# Fitting a nanobody to the helices of an ORF6C domain

How can a small protein grip a helical surface where greasy side chains lie among charged ones? Nonpolar groups gain from being covered, whereas polar groups pay for losing water unless they find a partner. Here that problem is set by an ORF6C domain-containing protein from Paenibacillus algorifonticola, and the binder is a nanobody.

Target sequence: MIAERDKLIAELRARVIIRSPEQKLIQRAGRERVKLLLGGRDSAIYRRFSRKYFSSMWNGYRDKFNVRSFRDTRESDFDNAVLWIGTWQARGPLRISAEQIELELKEHEE

Starting nanobody: DVQLVESGGGLVQPGGSLRLSCAASESISSWLLAAWYRQGPGEQRELVAVISRLGNTKYADSVKGRFTISRDNAKNMVYLLMSNLRPEDTAVYYCNRYAQDPWGQGTQVTVSS

The two are predicted to dock like this:
Amino acid sequence: MIAERDKLIAELRARVIIRSPEQKLIQRAGRERVKLLLGGRDSAIYRRFSRKYFSSMWNGYRDKFNVRSFRDTRESDFDNAVLWIGTWQARGPLRISAEQIELELKEHEE
Amino acid sequence: DVQLVESGGGLVQPGGSLRLSCAASESISSWLLAAWYRQGPGEQRELVAVISRLGNTKYADSVKGRFTISRDNAKNMVYLLMSNLRPEDTAVYYCNRYAQDPWGQGTQVTVSS
């Protein structure tokens, strides 16, 4: 009886999703990660690649946490979600393209 | 604006160890992430390690098993213990709450025989 009640309570708590403050923090985390990867909001690389980076990151996020939106993230996943965003990297083809353009811009400046 | 002061870098032989420290001008207890980054010559700044508010850690593949990030909220400090250092770990190391301005000056780590 006590073990069954504790299991039910744990199952109900597992359904709790993050609230608005956590949702805003995750959205900000995503913006800051892409900004870092692309050299700041004012860089030419950011202007060219930011949309592709955001799309790739949020698609990966939804797959990783099995959600239709980051707003539906479980509270139990919040710390893992923030860590995942903070260490996210673009997949090889997209990352290579951004690096190639950055190198070309530096050579042009010289 | 938060001020960040990294320290503990230096010249060390391959296989050696260093402990980096980061002092912040504000309480770090509210930081969702604390992180160490590094930037080698001609390279972009890259994430090395992160630690969450609850103490969960994640590391770049190149440093797993050799580096340990920790945070001491009471002392307002973030640390990076680096072991079994390699020449490719040579870089300026930076701490940050989440990859945003302002950055500190960093601390130079040089691994050379």
């Amino acid at each position: 009886m006590i073990a069954e009640r504790d299991k039910l309570i744990a199952e109900l708590r597992a359904r709790v999703i993050i609230r608005s403050p956590e949702q805003k923090l995750i959205q900000r985390a995503g913006r800051e990660r892409v900004k870092l990867l692309l050299g700041g909001r004012d860089s030419a690389i950011y202007r060219r690649f930011s949309r592709k980076y955001f799309s790739s990151m949020w698609n990966g996020y939804r797959d990783k946490f099995n959600v239709r939106s980051f707003r539906d993230t479980r509270e139990s996943d919040f710390d893992n979600a923030v860590l995942w965003i903070g260490t996210w990297q673009a997949r090889g083809p997209l990352r290579i393209s951004a690096e190639q353009i950055e190198l070309e811009l530096k050579e042009h400046e010289e | 604006d938060v001020q960040l002061v990294e320290s503990g870098g230096g010249l060390v032989q391959p296989g050696g160890s260093l402990r980096l420290s980061c002092a912040a001008s504000e309480s770090i207890s509210s930081w969702l992430l604390a992180a160490w980054y590094r930037q080698g010559p001609g390279e972009q700044r890259e994430l090395v390690a992160v630690i969450s508010r609850l103490g969960n850690t994640k590391y770049a593949d190149s440093v797993k098993g050799r580096f340990t990030i920790s945070r001491d909220n009471a002392k307002n400090m973030v640390y990076l213990l680096m072991s079994n250092l390699r020449p490719e770990d040579t870089a300026v190391y930076y701490c940050n709450r989440y990859a945003q301005d302002p950055w500190g000056q960093g601390t130079q780590v040089t691994v050379s025989s």

Numbering runs sequentially along each chain and follows no antibody scheme. Every structure and binding effect below is computed and would need confirming by experiment. Each step mutates the best nanobody so far, called the working design.

## The CDR1 and CDR3 contacts

Would serine in place of Leu32 help or hurt the interaction? This CDR1 leucine rests against target Leu25 and Phe78.

Prediction: It hurts, and the starting design stays. The variant cannot be placed reliably on the target, probably because a small hydroxyl side chain covers this greasy patch poorly.

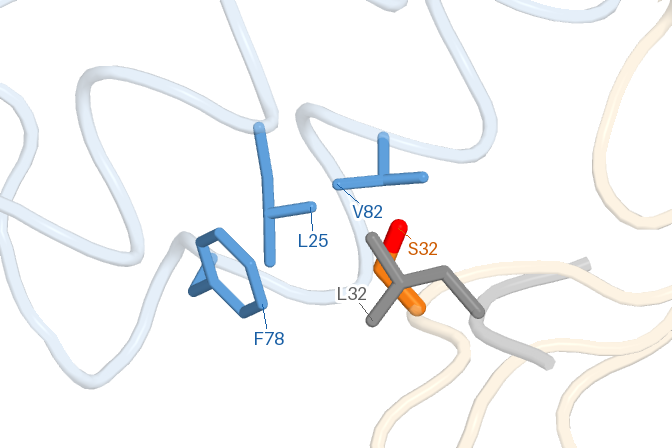
Serine in place of Leu32 near target Leu25, Phe78 and Val82, with the old side chain gray, the new one orange and target residues blue. Dashes in these pictures mark polar contacts in a single prediction; the description keeps to bonds found in a majority of the models.

If asparagine in place of Ala99 were the only difference, would binding remain the same? The alanine, in CDR3, lies against target Leu36.

Prediction: No, it would increase, and this becomes the working design. Asparagine keeps the Leu36 contact. In CDR2, Ser52 and the backbones of Arg53 and Leu54 gain hydrogen bonds to target Asp79, while binder Gln100 loses its bond to target Arg28. The benefit may therefore be indirect, through a slight reseating of the nanobody.

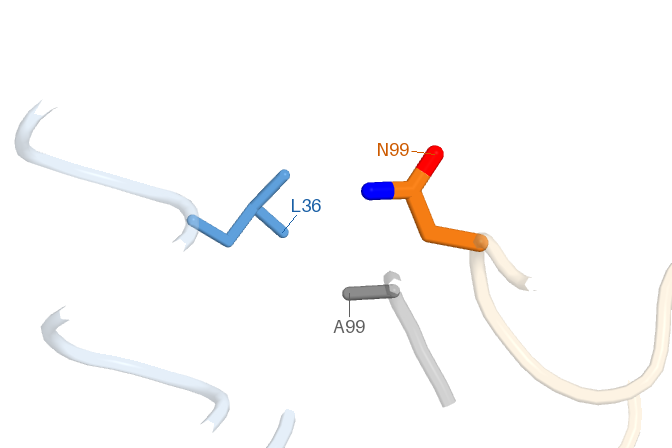
Asparagine in place of Ala99 beside target Leu36.

## CDR2 and the surface around Asp79

Plainly, does serine in place of Asn56 help or harm binding? This CDR2 asparagine hydrogen-bonds to target Asp79 and Asn80.

Prediction: Neither, really, so the working design stands. Serine retains only the bond to Asn80. The lost one may matter little because neighboring binder groups already engage Asp79.

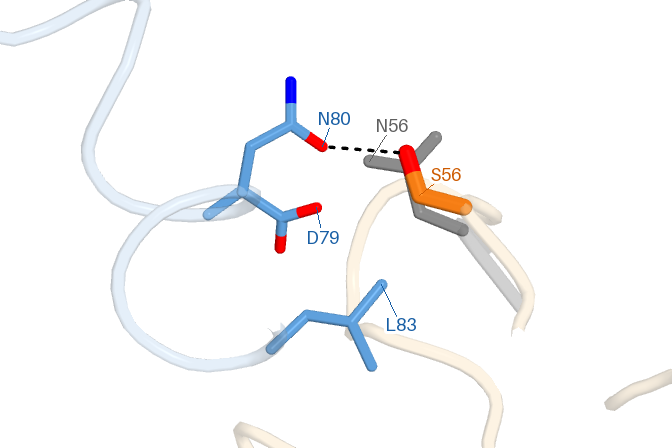
Serine in place of Asn56 near target Asp79, Asn80 and Leu83.

Are serines in place of Leu54 and Asn56, with asparagine in place of Lys58, bad news for binding? Leu54 leans on target Asp79 and bonds to it through the backbone, and Asn56 bonds to Asp79 and Asn80. Lys58 lies across target Leu83 and Thr87, hydrogen-bonding to the latter.

Prediction: Yes, they are bad news and are dropped. The nanobody shifts, Ser54 has no lasting contact, and Ser56 only grazes Asp79. Asn58 meets Asp79 and Leu83 and bonds to Asn80, but binder Leu33 leaves Leu83. New contacts elsewhere apparently fail to offset the looser hold around Asp79.

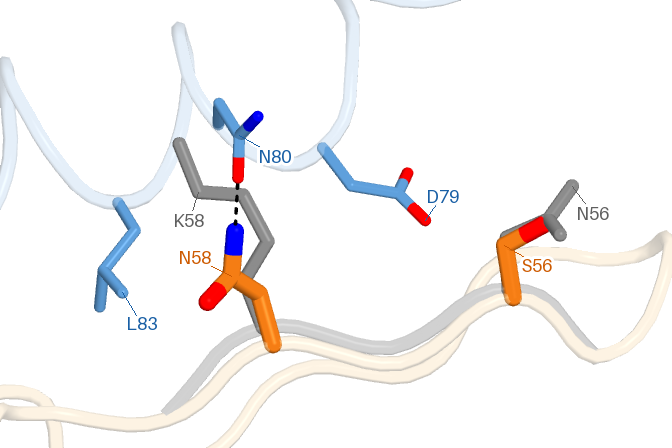
Asparagine in place of Lys58 and serine in place of Asn56 near target Asp79, Asn80 and Leu83, with the old binder overlaid on the new pose.

Would serine in place of Leu54, by itself, help or hurt? The leucine meets target Asp79 through both close contact and a backbone hydrogen bond.

Prediction: It hurts badly and is discarded. No dependable binding arrangement emerges. Serine could in principle make the same backbone bond, so the contacts alone do not explain the size of the loss.

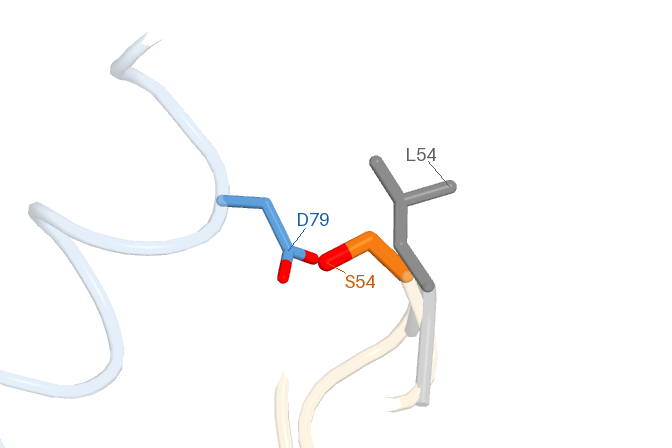
Serine in place of Leu54 beside target Asp79, overlaid on the earlier pose.

With lysine in place of Asn56, valine in place of Thr57 and tryptophan in place of Tyr98, would binding remain the same? Asn56 bonds to target Asp79 and Asn80, and Thr57 brushes target Leu83. Tyr98, in CDR3, sits on target Gly86, bonding to its backbone and to target Arg33.

Prediction: No, it would fall sharply, so none is kept. The complex is too uncertain to read. Tryptophan is bulkier and lacks tyrosine's hydroxyl, but either CDR2 mutation could also be responsible.

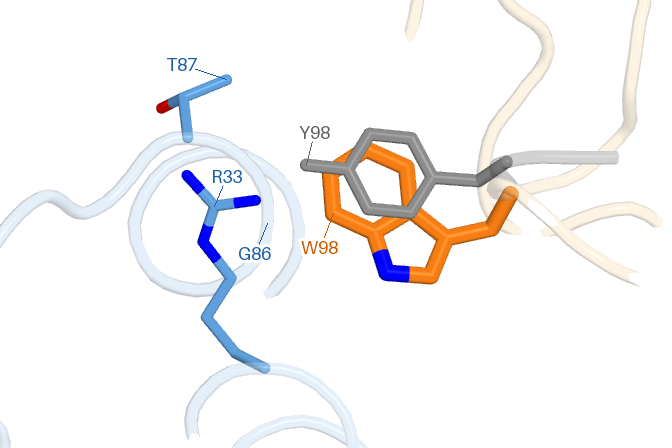
Tryptophan in place of Tyr98 near target Arg33, Gly86 and Thr87, overlaid on the earlier pose.

Do glutamine in place of Leu33, asparagine in place of Ser52 and isoleucine in place of Leu54 help or harm? Leu33, in CDR1, covers target Val82 and Leu83, while the other two bond to target Asp79.

Prediction: They harm binding greatly and are set aside. The model finds no convincing placement. An amide on the nonpolar patch is one plausible cause and crowding around Asp79 another.

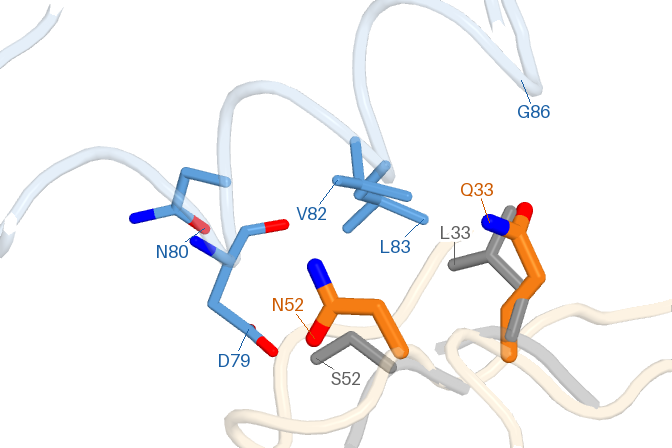
Glutamine in place of Leu33 and asparagine in place of Ser52 near target Asp79, Val82 and Leu83, overlaid on the earlier pose.

May I ask whether arginines in place of Leu54 and Asn56, plus phenylalanine in place of Lys58, are bad news? The first two engage target Asp79, with Asn56 also reaching Asn80, and the lysine spans target Leu83 and Thr87.

Prediction: Yes, very bad news, and the working design stays. Where this variant would sit is unclear. Positive charge might seem to suit an aspartate, but three large side chains may not fit the loop's snug arrangement.

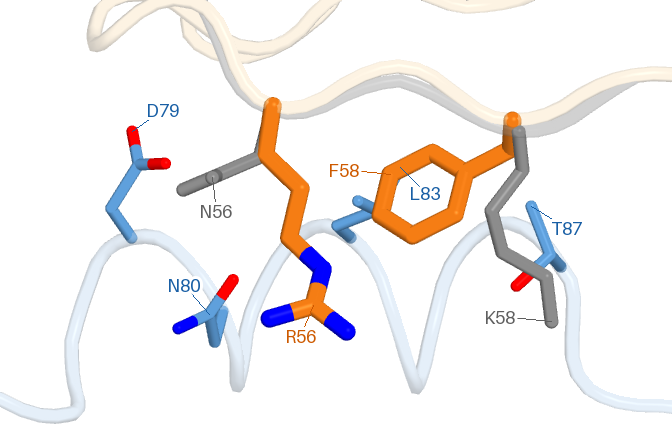
Phenylalanine in place of Lys58 and arginine in place of Asn56 near target Asp79, Asn80, Leu83 and Thr87, overlaid on the earlier pose.

## CDR3 and its surroundings

Would alanine in place of Leu32, lysine in place of Arg53 and arginine in place of Tyr98 help or hurt? Leu32 now touches target Val82, the Arg53 backbone bonds to target Asp79, and Tyr98 bonds to target Arg33 and Gly86.

Prediction: They hurt severely and are abandoned. No trustworthy complex results. Shrinking Leu32 echoes the first step, and Arg98 could repel target Arg33, though these effects cannot be separated.

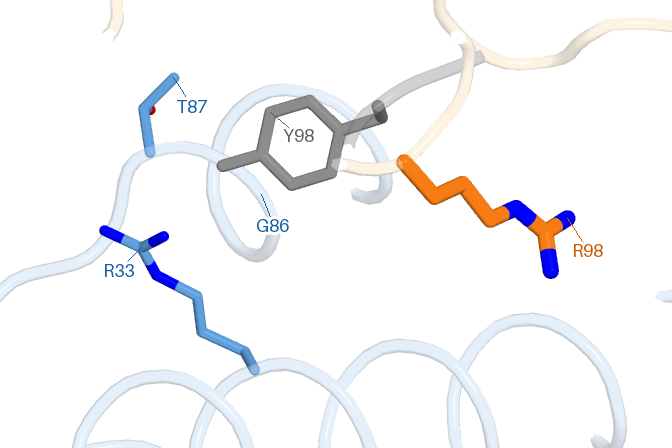
Arginine in place of Tyr98 near target Arg33, Gly86 and Thr87, overlaid on the earlier pose.

Given asparagine in place of Lys58, glycine in place of Tyr98 and serine in place of Gln100, would binding remain the same? Lys58 contacts target Leu83 and Thr87, Tyr98 bonds to target Arg33 and Gly86, and Gln100 has no consistent partner.

Prediction: No, it would increase greatly, making this the working design. The nanobody shifts, with Asn58 resting on Thr87 and Gly98 just brushing target Glu32. Ser100 bonds to Glu32 through side chain and backbone and nestles against target Lys35 and Leu36. Binder Asn99 meets Glu32, and framework Tyr37 bonds to Arg33 and touches Leu36, although binder Arg53 releases Asp79. Removing the ring may let CDR3 settle against the helix, but no mutation can be credited individually.

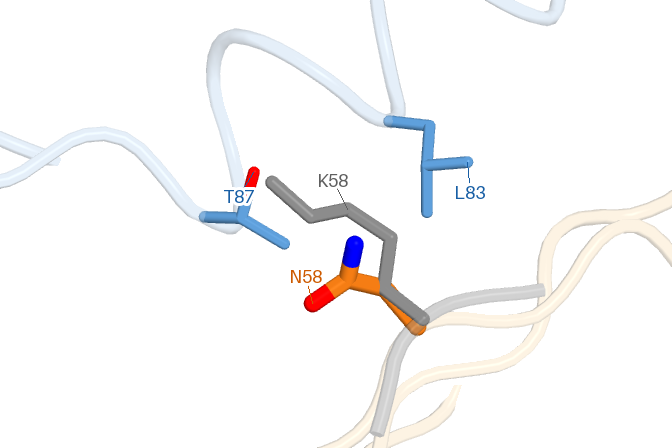
Asparagine in place of Lys58 near target Leu83 and Thr87.

Do isoleucine in place of Thr57, glycine in place of Asn96 and histidine in place of Asn99 help or harm? Thr57 and Asn96 lightly touch target Leu83 and Leu36 respectively, and Asn99 lies against target Glu32.

Prediction: They do great harm and are not adopted. Histidine still meets Glu32, but Ile57 and Gly96 have no stable contacts. Binder Tyr37 loses its bond to target Arg33, and binder Ser100 loses its backbone bond to Glu32 and its contact with target Lys35. CDR3 seems to have loosened, perhaps through the added glycine or the larger histidine.

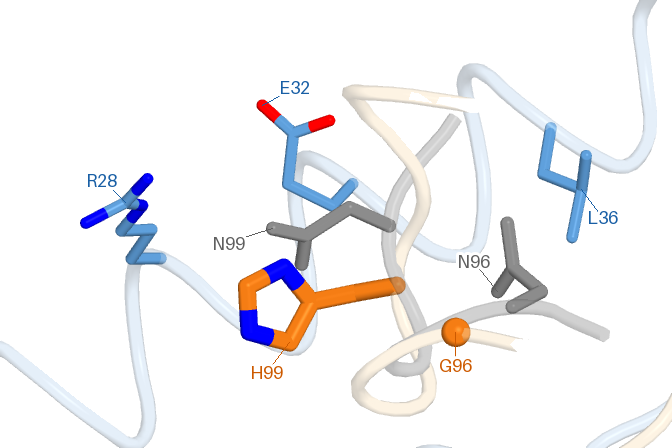
Histidine in place of Asn99 and glycine in place of Asn96 near target Arg28, Glu32 and Leu36.

## The Leu83 patch and the flanking loops

Is serine in place of Val50 bad news for binding? This CDR2 valine presses against target Leu83.

Prediction: Yes, very much so, and valine stays. The variant has no well-defined position on the target. Serine probably leaves a gap and puts a hydroxyl against a surface that cannot hydrogen-bond.

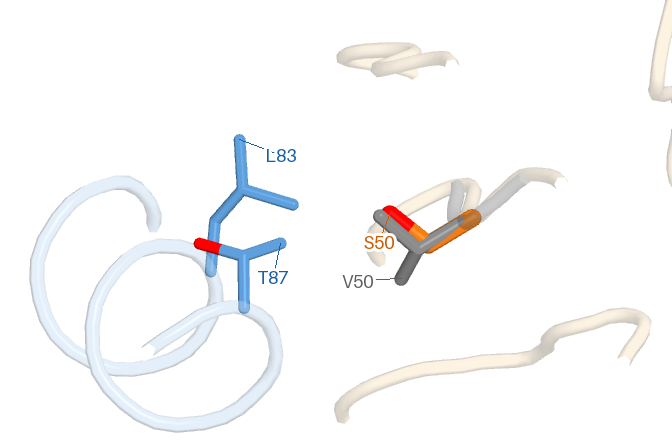
Serine in place of Val50 near target Leu83 and Thr87, overlaid on the earlier pose.

Would arginine in place of Leu54, alanine in place of Asn99 and leucine in place of Ser100 help or hurt? Leu54 engages target Asp79 and Asn99 touches target Glu32, while Ser100 bonds to Glu32 and contacts target Lys35 and Leu36.

Prediction: They hurt and are left behind. The nanobody binds in a different orientation, where Arg54 forms a salt bridge with target Glu75, Ala99 skims Glu32 and Leu100 meets target Arg28. The salt bridge apparently cannot repay the lost bonds to Asp79 and Glu32.

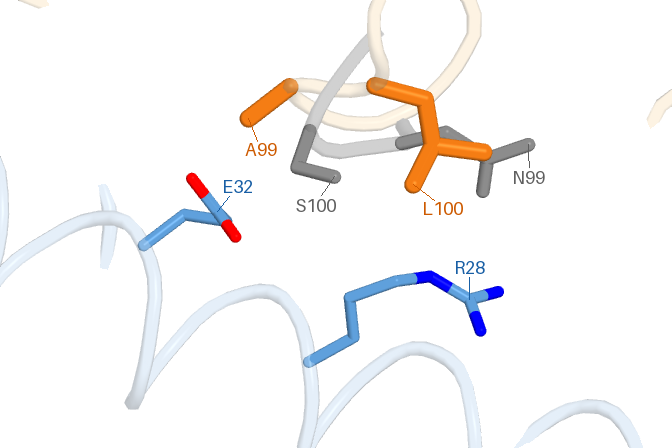
Leucine in place of Ser100 and alanine in place of Asn99 near target Arg28 and Glu32, with the old binder overlaid on the new pose.

If valine in place of Leu33 were the only change, would binding remain the same? The leucine covers target Val82 and Leu83.

Prediction: No, it would decrease, so leucine remains. The nanobody sits differently, with valine on target Phe78 and Val82 and away from Leu83. Being nonpolar seems insufficient here, and leucine's reach probably matters.

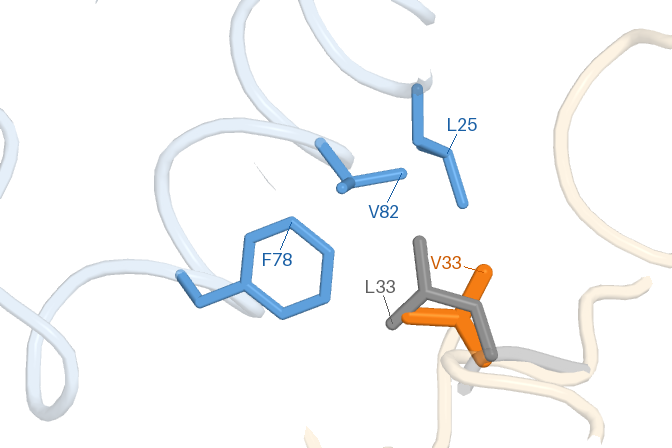
Valine in place of Leu33 near target Leu25, Phe78 and Val82, with the old binder overlaid on the new pose.

Do leucine in place of Val50, isoleucine in place of Gly98 and histidine in place of Asp101 help or harm? Val50 contacts target Leu83, and the two CDR3 residues only graze target Glu32.

Prediction: They harm binding heavily and are rejected. In an altered orientation, Leu50 meets target Asp79, Val82 and Leu83, and Ile98 meets target Leu25 and Val82. His101 brushes target Arg28, Glu32 and Lys35. The added bulk may force the nanobody out of a better fit.

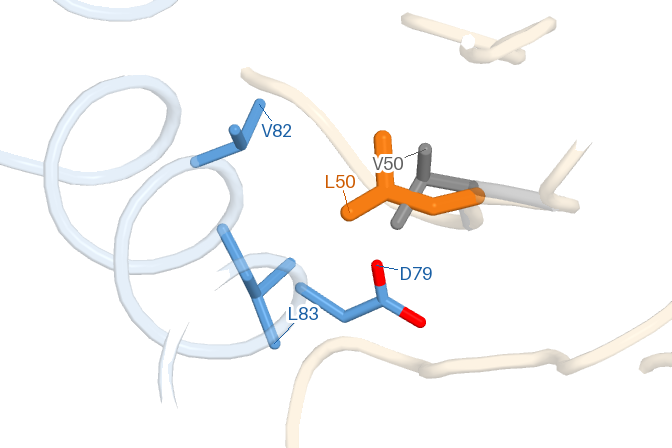
Leucine in place of Val50 near target Asp79, Val82 and Leu83, with the old binder overlaid on the new pose.

May I ask whether leucine in place of Asn99 is bad news? The asparagine rests on target Glu32.

Prediction: No, neither good nor bad, so asparagine stays. Leucine touches Glu32 and also target Arg28, but binder Arg97 now lies near that same arginine. Extra contact and charge repulsion may roughly cancel.

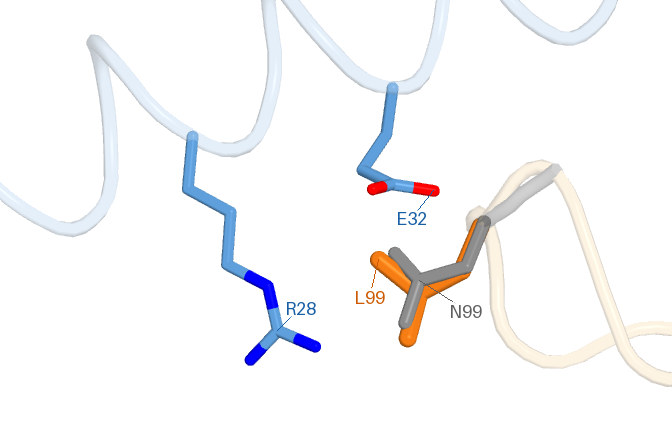
Leucine in place of Asn99 near target Arg28 and Glu32.

Would glycine in place of Leu54, serine in place of Asn56 and glutamine in place of Ser100 help or hurt? The first two bond to target Asp79, while Ser100 bonds to target Glu32 and touches target Lys35 and Leu36.

Prediction: Neither, really, and the working design is unchanged. Gly54 preserves the backbone bond, so leucine is dispensable in this combination. Ser56 makes only faint contacts, and Gln100 touches Glu32 without bonding. Binder Tyr37 releases target Arg33, but binder Asn99 now bonds to it and touches Leu36, which may compensate.

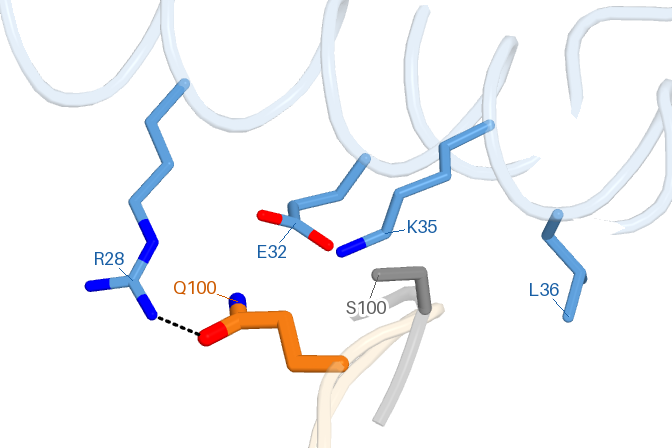
Glutamine in place of Ser100 near target Arg28, Glu32, Lys35 and Leu36.

With arginine in place of Leu33, asparagine in place of Val50 and threonine in place of Asp101, would binding remain the same? Leu33 covers target Val82 and Leu83, Val50 shares Leu83, and Asp101 grazes target Glu32.

Prediction: No, it would drop steeply, and none is retained. The model cannot settle on a complex. Charged and polar groups facing the greasy patch are the likeliest cause, consistent with the single mutations at positions 33 and 50.

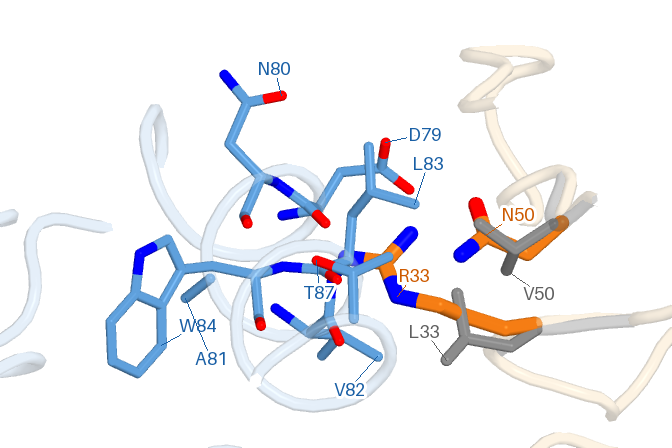
Arginine in place of Leu33 and asparagine in place of Val50 near target Asp79, Val82 and Leu83, overlaid on the earlier pose.

## The interface as a whole

The best design carries asparagine in place of both Lys58 and Ala99, glycine in place of Tyr98 and serine in place of Gln100. It is predicted to bind far better than the start, with a confidently modelled interface.

Final nanobody: DVQLVESGGGLVQPGGSLRLSCAASESISSWLLAAWYRQGPGEQRELVAVISRLGNTNYADSVKGRFTISRDNAKNMVYLLMSNLRPEDTAVYYCNRGNSDPWGQGTQVTVSS

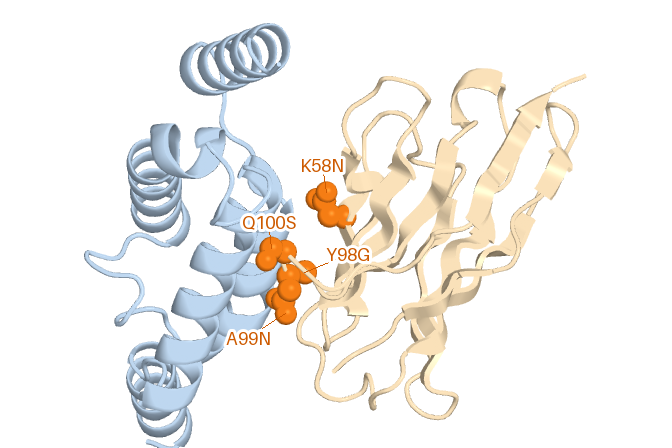
The final complex, with the target pale blue, the binder pale orange and side chains that differ from the start as orange spheres.

The predictions favor well-fitted nonpolar cover for target Leu25, Phe78, Val82 and Leu83, supplied by binder Leu32, Leu33 and Val50. Target Asp79 is served by compact hydrogen-bond donors in the binder: Ser52, Asn56 and the backbone at position 54.

On the other helix, they favor a trim CDR3, with Gly98 and with Ser100 bonding to target Glu32, although these arrive together with Asn58, which rests on target Thr87. Position 99 accepts asparagine or leucine. The nanobody's framework also contributes, with Tyr37 bonding to target Arg33, Tyr37 and Trp103 touching target Leu36, Leu47 meeting target Thr87, and Gln44 bonding to target Glu102.

The predictions argue against polar or shortened side chains at binder positions 32, 33 and 50, serine at 54, and combinations that add bulk to CDR2 or position 98. They also give little reason to pursue a new salt bridge or greasy contact that displaces the rest of the interface.